# Mutating a minibinder against a TIGR02265 family protein

The target is a bacterial TIGR02265 family protein, or possibly one domain of it.

Target sequence: MPEKLVFEHTLEGLFVRGLGARVTPVLRERLREVGVDLERKLQPAYAFETWCFAVRVAARELHPDVPDDVGYALLGERLVDGYRETVLGRAAFGVIQLLGPRRCVSRARQMFRSGNNYTETRLDDVSPTEVDLWMNEAGAIRYFTQGALRAGLRAVGAPHAEVQVRAFTDEGVTYRLTWRNGHEA

Starting binder sequence: NLEFFKVVLRIFLDVVDTLKKKGDEAKLAELKVYAEEFLAAAREAFKDSDDKEIHRLIARLQEAIN

Predicted structure:
Amino acid sequence: MPEKLVFEHTLEGLFVRGLGARVTPVLRERLREVGVDLERKLQPAYAFETWCFAVRVAARELHPDVPDDVGYALLGERLVDGYRETVLGRAAFGVIQLLGPRRCVSRARQMFRSGNNYTETRLDDVSPTEVDLWMNEAGAIRYFTQGALRAGLRAVGAPHAEVQVRAFTDEGVTYRLTWRNGHEA
Amino acid sequence: NLEFFKVVLRIFLDVVDTLKKKGDEAKLAELKVYAEEFLAAAREAFKDSDDKEIHRLIARLQEAIN
Repeated sequence: MPEKLVFEHTLEGLFVRGLGARVTPVLRERLREVGVDLERKLQPAYAFETWCFAVRVAARELHPDVPDDVGYALLGERLVDGYRETVLGRAAFGVIQLLGPRRCVSRARQMFRSGNNYTETRLDDVSPTEVDLWMNEAGAIRYFTQGALRAGLRAVGAPHAEVQVRAFTDEGVTYRLTWRNGHEA
Repeated sequence: NLEFFKVVLRIFLDVVDTLKKKGDEAKLAELKVYAEEFLAAAREAFKDSDDKEIHRLIARLQEAIN
């Protein structure tokens, strides 16, 4: 069975573009201790476990006064928001939003697989503006993904989108994605 | 960086295909504006690259929006 890997551009996306100056010297040292050395060129890929340790360290350092799951989600939002602040990200979201929220959600597997080698999804419609998205996310990283999904969905024409963790097992998590009818925007 | 550009180019091609199948000329015109900006960035970033796939994707997107 292939090892689950998270690719360099995901780590760069969070720790360099998303967080930027928020990565203090203390956080930089804590990341190095768990295997992510931001003072060196990032490795092409990292073990999933290393990625999870890095996200946990960052969430606790940057958001010590909120529950862990809230801190994880804030980092997920930062990943997306940081990307949207670049010329490249603005162009990408400008094109993707032309599909509308529902079609964007149907591309979630491909979008996440650009940053890792393991994401799988299943999509079930509940209503025209409400879907259940299952992902094979295990552990607390599910809340990072919740934040990324929320920020991503809001960036593609659903500014009031919500993402709820409905249920999870050892195999994955079901997110409930909801948004308003955005035709009238 | 190279692999990320490829992913975005493939997404752009997917959106073009979707909008053409719908016959949505207004959104195709809007897409062209964003795609031309992205293509300019991609050409500059990889003008000296010998990666065949990035150049193929750039050419495919340009052709698709012409």

All structures and binding outcomes here are computed predictions, not measurements.

## Step 1: F5I + D14A + K22E

Q: In the starting binder, F5 rests on target L88, D14 forms a salt bridge with target R107, and K22 lies near the like-charged target R103. How does F5I + D14A + K22E, all in helix 1, affect affinity?

A: Predicted affinity decreases, so the start remains the working design. The binder shifts: I5 still meets target L88, but A14 only grazes R107 and E22 finds no stable partner. Losing the salt bridge is a plausible cause, though it is not isolated.

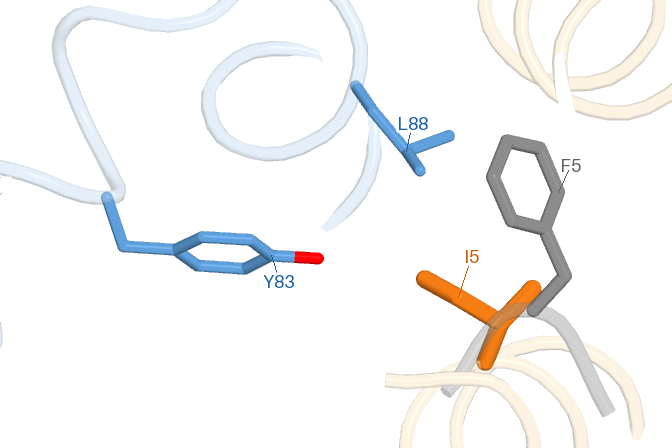
F5I beside target Y83 and L88, with the old side chain gray, the new one orange and target residues blue. The close-ups each come from a single predicted structure, whose polar contacts are dashed; the description keeps to bonds found in a majority of the models.

## Step 2: I11Q + K27R + E30D

Q: Binder I11 sits against target I96 and M111. In helix 2, K27 hydrogen-bonds to the backbone of target L98, which E30 also touches. Could I11Q + K27R + E30D give a tighter hold?

A: No, the predicted hold is far looser, and the mutations are dropped. The binder cannot be placed reliably, so its new contacts are unknown. Polar glutamine may be a poor match for the hydrophobic patch under position 11.

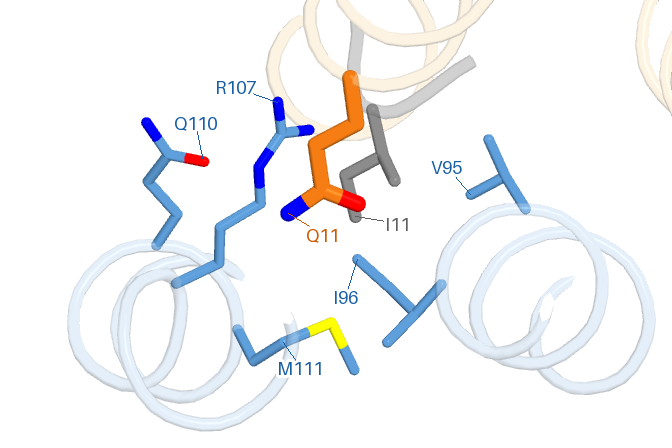
I11Q with target V95, I96, R107, Q110 and M111.

## Step 3: A35V

Q: Binder A35, in helix 2, makes no lasting contact with the target. Does A35V give better affinity than the working design has?

A: No, modelled affinity is about equal, and alanine stays. Valine only brushes target V95, probably too lightly to matter.

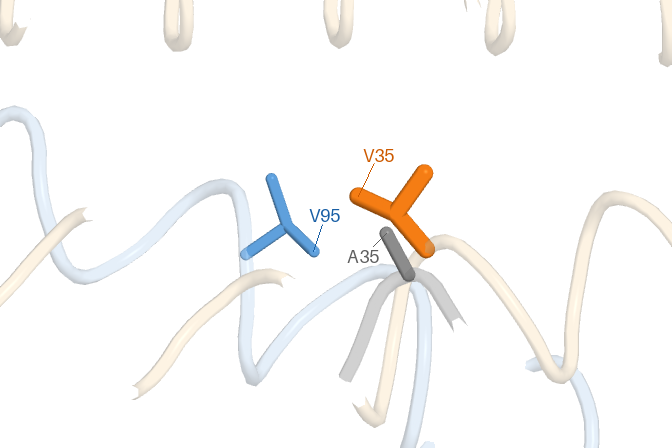
A35V with target V95.

## Step 4: F12Q

Q: Binder F12, in helix 1, lies against target A91 and V95. Claim: the F12Q variant is a better binder than the working design. Agree or disagree?

A: Agree, it is predicted to bind far better and becomes the working design. Q12 keeps the contact with target V95 and hydrogen-bonds to the backbone of A91, while binder V8 now reaches target L88, A91 and A92. The bulky ring may have kept helix 1 from settling against the target helix.

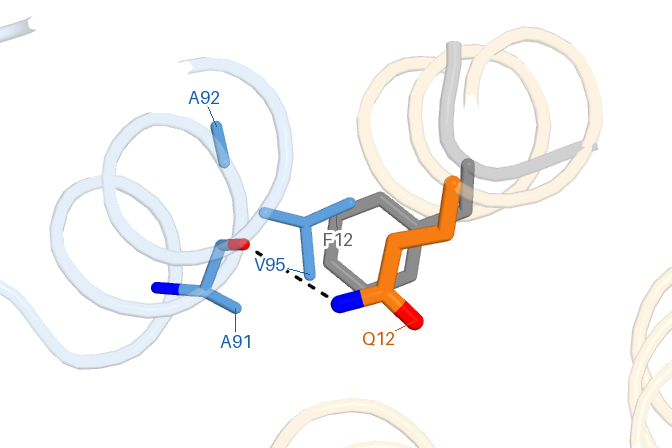
F12Q with target A91, A92 and V95.

## Step 5: K22E

Q: Binder K22 touches target R103, bringing positive charges together. With K22E alone, is binding increased, decreased or unchanged?

A: Essentially unchanged in the prediction, so K22 stays. E22 forms a salt bridge with target R103, and binder E37 forms one with target R90. Such pairs may gain little because water already solvates the separate charges well.

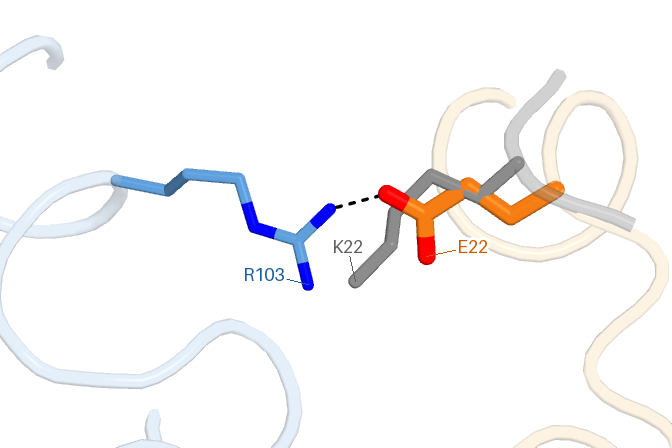
K22E with target R103.

## Step 6: V8M + K22E + E30I

Q: Binder V8 contacts target L88, A91 and A92, K22 adjoins target R103, and E30 leans on target L98. What does V8M + K22E + E30I do to affinity?

A: Computed affinity increases, and all three mutations are carried forward. M8 lightly touches target Y83, A92 and I96, E22 pairs with target R103, and both I30 and L31 meet target L98, although Q12 loses its hydrogen bond. Since K22E alone changed little, the hydrophobic replacements are likelier contributors; isoleucine should suit a leucine neighbour better than glutamate does.

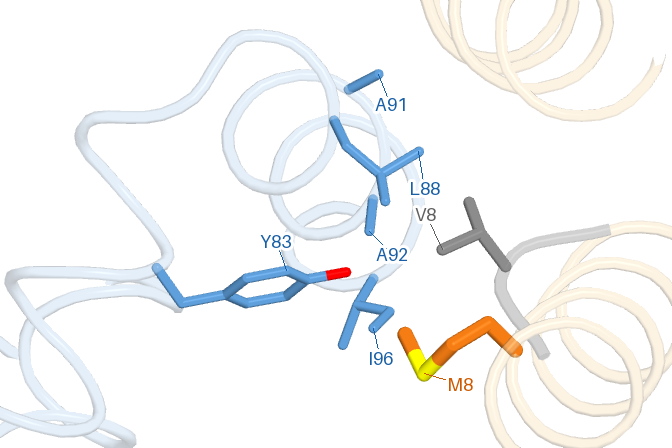
V8M with target Y83, L88, A91, A92 and I96.

## Step 7: F5Y + M8F + K27V

Q: Binder F5 rests on target L88, M8 skims target Y83, A92 and I96, and K27 hydrogen-bonds to the target's L98 backbone. Could F5Y + M8F + K27V tighten the hold?

A: No, a far looser hold is predicted, and the working design stands. F8 presses on target A91, A92 and V95, the binder shifts, and Y5 loses steady contact. V27 touches target L98 without the hydrogen bond. A rigid ring at position 8 may displace the helix, and the lost bond may add to the cost.

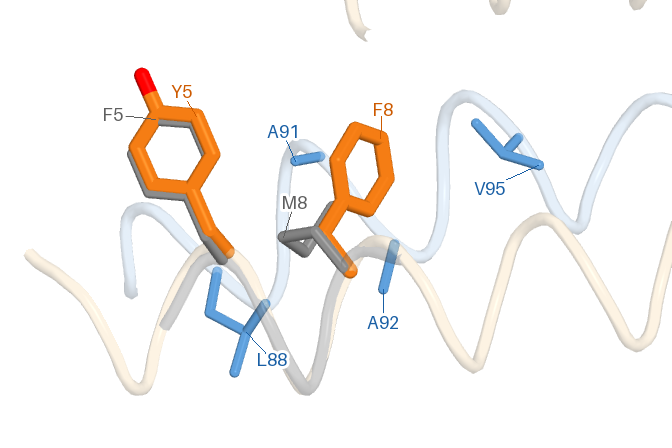
M8F and F5Y with target L88, A91, A92 and V95, the old binder laid onto the new pose.

## Step 8: L2S + F4P + F5Y

Q: At the start of helix 1, binder L2 has no regular target partner, F4 contacts target H9 and Y83, and F5 contacts target L88. Does L2S + F4P + F5Y improve on the working design's affinity?

A: Yes, predicted affinity is better, and this becomes the working design. S2 stays free, P4 fits against target F7 and L88, and Y5 keeps the L88 contact. Binder E3, V7 and M8 gain contacts with target F7, R113 and L88, respectively. Proline is well tolerated in a helix's first turn, and its compact ring may seat this end better, but its share is not isolated.

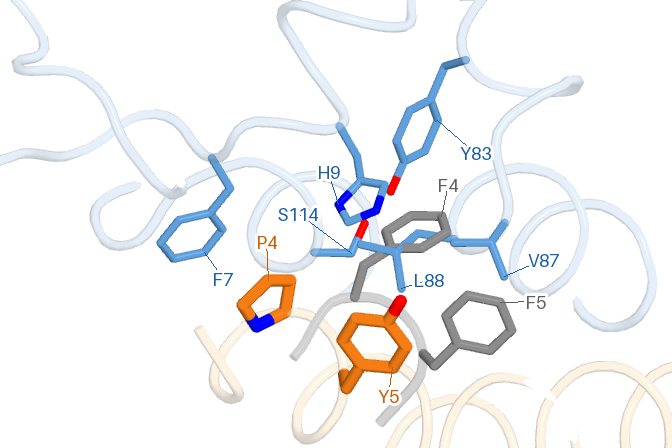
F4P and F5Y with target F7, H9, Y83, V87, L88 and S114.

## Step 9: P4I + Q12D + L31F

Q: Binder P4 touches target F7 and L88. Q12 again bonds to the target's A91 backbone and, like L31, contacts target V95. Claim: P4I + Q12D + L31F makes a better binder. Agree or disagree?

A: Disagree; it is predicted to bind far worse and is set aside. I4 meets target F7 and H9, and F31 meets target V95 and L98. D12 loses the hydrogen bond and hardly reaches target V95. A short, charged side chain on this nonpolar surface is probably costly, though the other mutations may contribute.

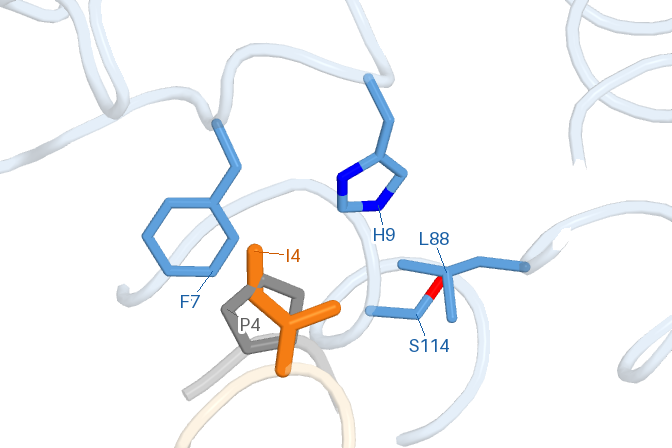
P4I with target F7, H9, L88 and S114.

## Step 10: Q12M

Q: Binder Q12 hydrogen-bonds to the backbone of target A91 and lies against V95. Does Q12M leave binding increased, decreased or unchanged?

A: Modelled binding is about unchanged, and Q12 is retained. M12 touches target A91 and V95 without the hydrogen bond. This suggests that the gain in step 4 owed more to a slimmer, flexible, uncharged side chain than to the bond itself.

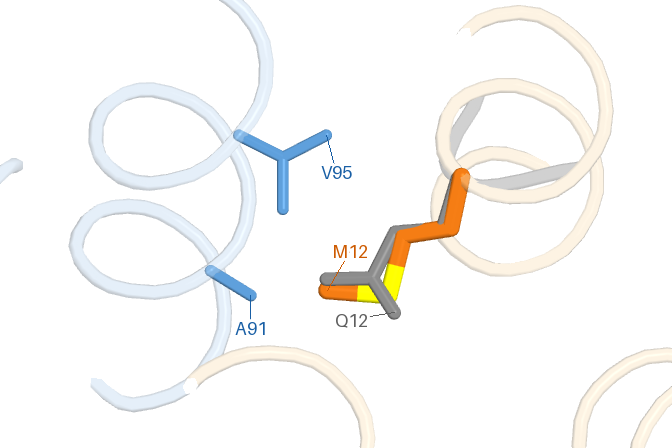
Q12M with target A91 and V95.

## Step 11: D14Q + I30K + Y34R

Q: Binder D14 pairs with target R107, I30 touches target L98, and Y34 covers target R90, G94 and V95. How does D14Q + I30K + Y34R affect affinity?

A: Predicted affinity decreases, so none is kept. Q14 trades the salt bridge for a hydrogen bond to target Q110, K30 still meets target L98, and R34 retains only target G94. Binder E37 also loses its bridge to target R90. A more positive binder probably suits this arginine-lined surface poorly.

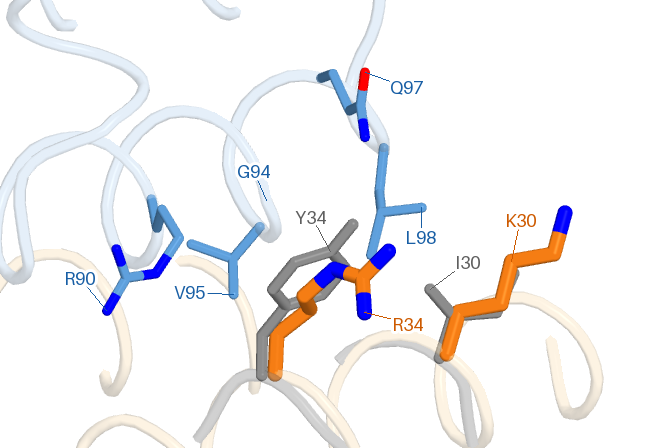
Y34R and I30K with target R90, G94, V95, Q97 and L98.

## Step 12: E3M

Q: Binder E3, early in helix 1, leans on F7 in a target strand. Could E3M give a tighter hold?

A: No, the computed hold stays similar, and E3 remains. Methionine touches the same ring, so extra hydrophobicity seems to offer little here.

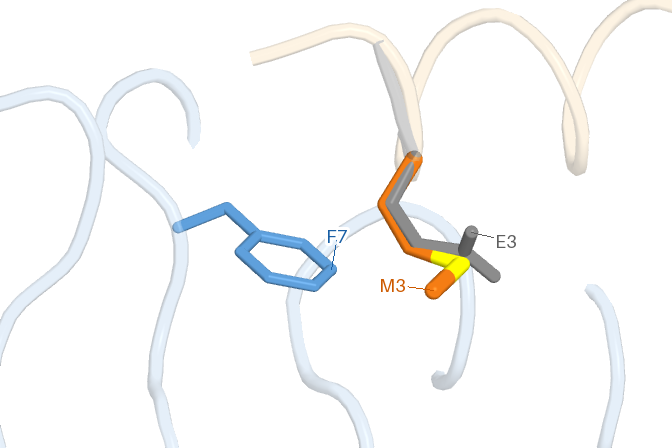
E3M with target F7.

## Step 13: P4V + I11F + F38Q

Q: Binder P4 contacts target F7 and L88, I11 contacts target Q110 and M111, and F38, in helix 2, contacts target L88 and A91. Does P4V + I11F + F38Q give better affinity?

A: No, predicted affinity is far poorer, and the working design is unchanged. V4 adds target H9 and F11 adds target A92, I96 and R107, while Q38 loses target L88. Binder M8 loses its contact with target A91, and Q12 its hydrogen bond. The larger F11 may wedge its neighbours away, and Q38 gives up hydrophobic surface; these effects cannot be separated.

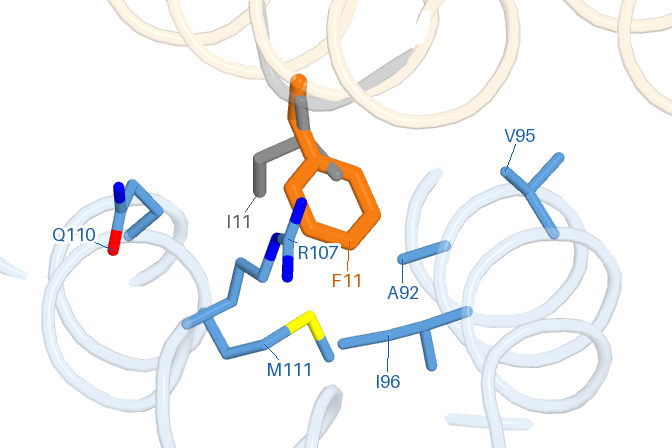
I11F with target A92, V95, I96, R107, Q110 and M111.

## Step 14: N1S + T18V + Y34F

Q: The binder's terminal N1 grazes target F7 and P44. T18 touches target L99 and hydrogen-bonds to R107, and Y34 covers target R90, G94 and V95. Claim: N1S + T18V + Y34F makes a better binder. Agree or disagree?

A: Disagree; predicted binding is about equal, and the variant is not adopted. S1 meets target P44, V18 keeps target L99, and F34 keeps target R90 and G94. The hydroxyls at positions 18 and 34 appear dispensable, unless opposing effects cancel.

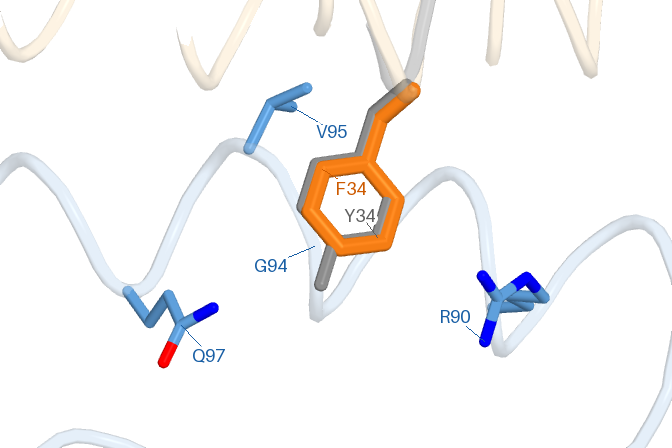
Y34F with target R90, G94, V95 and Q97.

## Step 15: Y5D + V7K + D14H

Q: Binder Y5 rests on target L88, V7 touches target R113 and S114, and D14 pairs with target R107. With Y5D + V7K + D14H, is binding increased, decreased or unchanged?

A: Decreased in the prediction, so the mutations are dropped. D5 has no lasting contact, K7 keeps only target S114, and H14 hydrogen-bonds to target R107 in place of the salt bridge. Lost hydrophobic contact and poorer charge matching could both contribute.

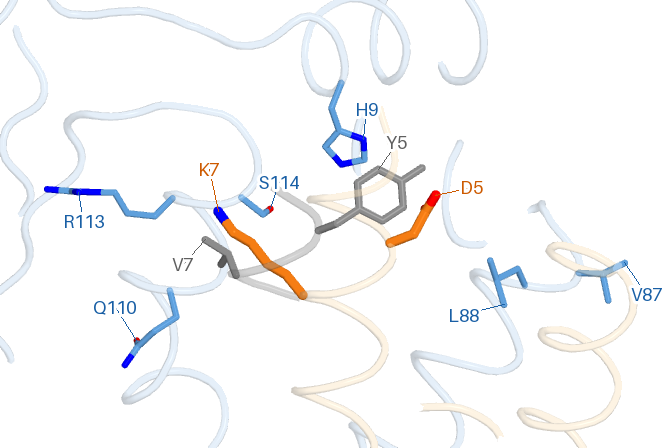
V7K and Y5D with target H9, V87, L88, Q110, R113 and S114.

## The resulting design

The best design overall comes from step 8. It carries L2S + F4P + F5Y + V8M + F12Q + K22E + E30I and is predicted to bind far better than the start, with a confidently modelled interface.

Final binder sequence: NSEPYKVMLRIQLDVVDTLKKEGDEAKLAILKVYAEEFLAAAREAFKDSDDKEIHRLIARLQEAIN

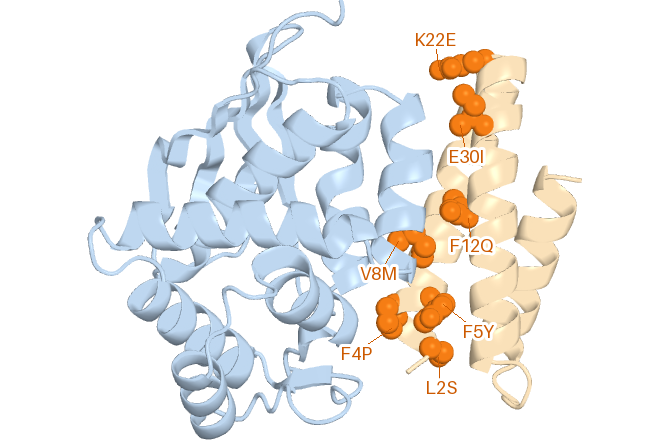
The final complex, with the target pale blue, the binder pale orange and side chains that differ from the start as orange spheres.

## What this target wants from a binder

The predictions favor hydrophobic cover along the target surface from L88 to L99. Binder P4, Y5, M8 and F38 surround target L88, while V15, L19, I30, L31 and Y34 cover target V95, L98 and L99. The clearest preference is at binder position 12, where flexible, uncharged glutamine or methionine is favored over phenylalanine. Non-aromatic hydrophobic residues also seem preferred at positions 8 and 11, although that evidence comes from combined mutations.

Among polar contacts, the predictions favor keeping binder D14 opposite target R107: every variant replacing it fares worse, though each carries other mutations. The salt bridge from binder E22 to target R103 adds little alone.

Changes to avoid in the binder, judging mostly from combined mutations, are large rings at positions 8, 11 and 12, aspartate at 5 or 12, glutamine at 11 or 38, and added positive charge near the target's arginines.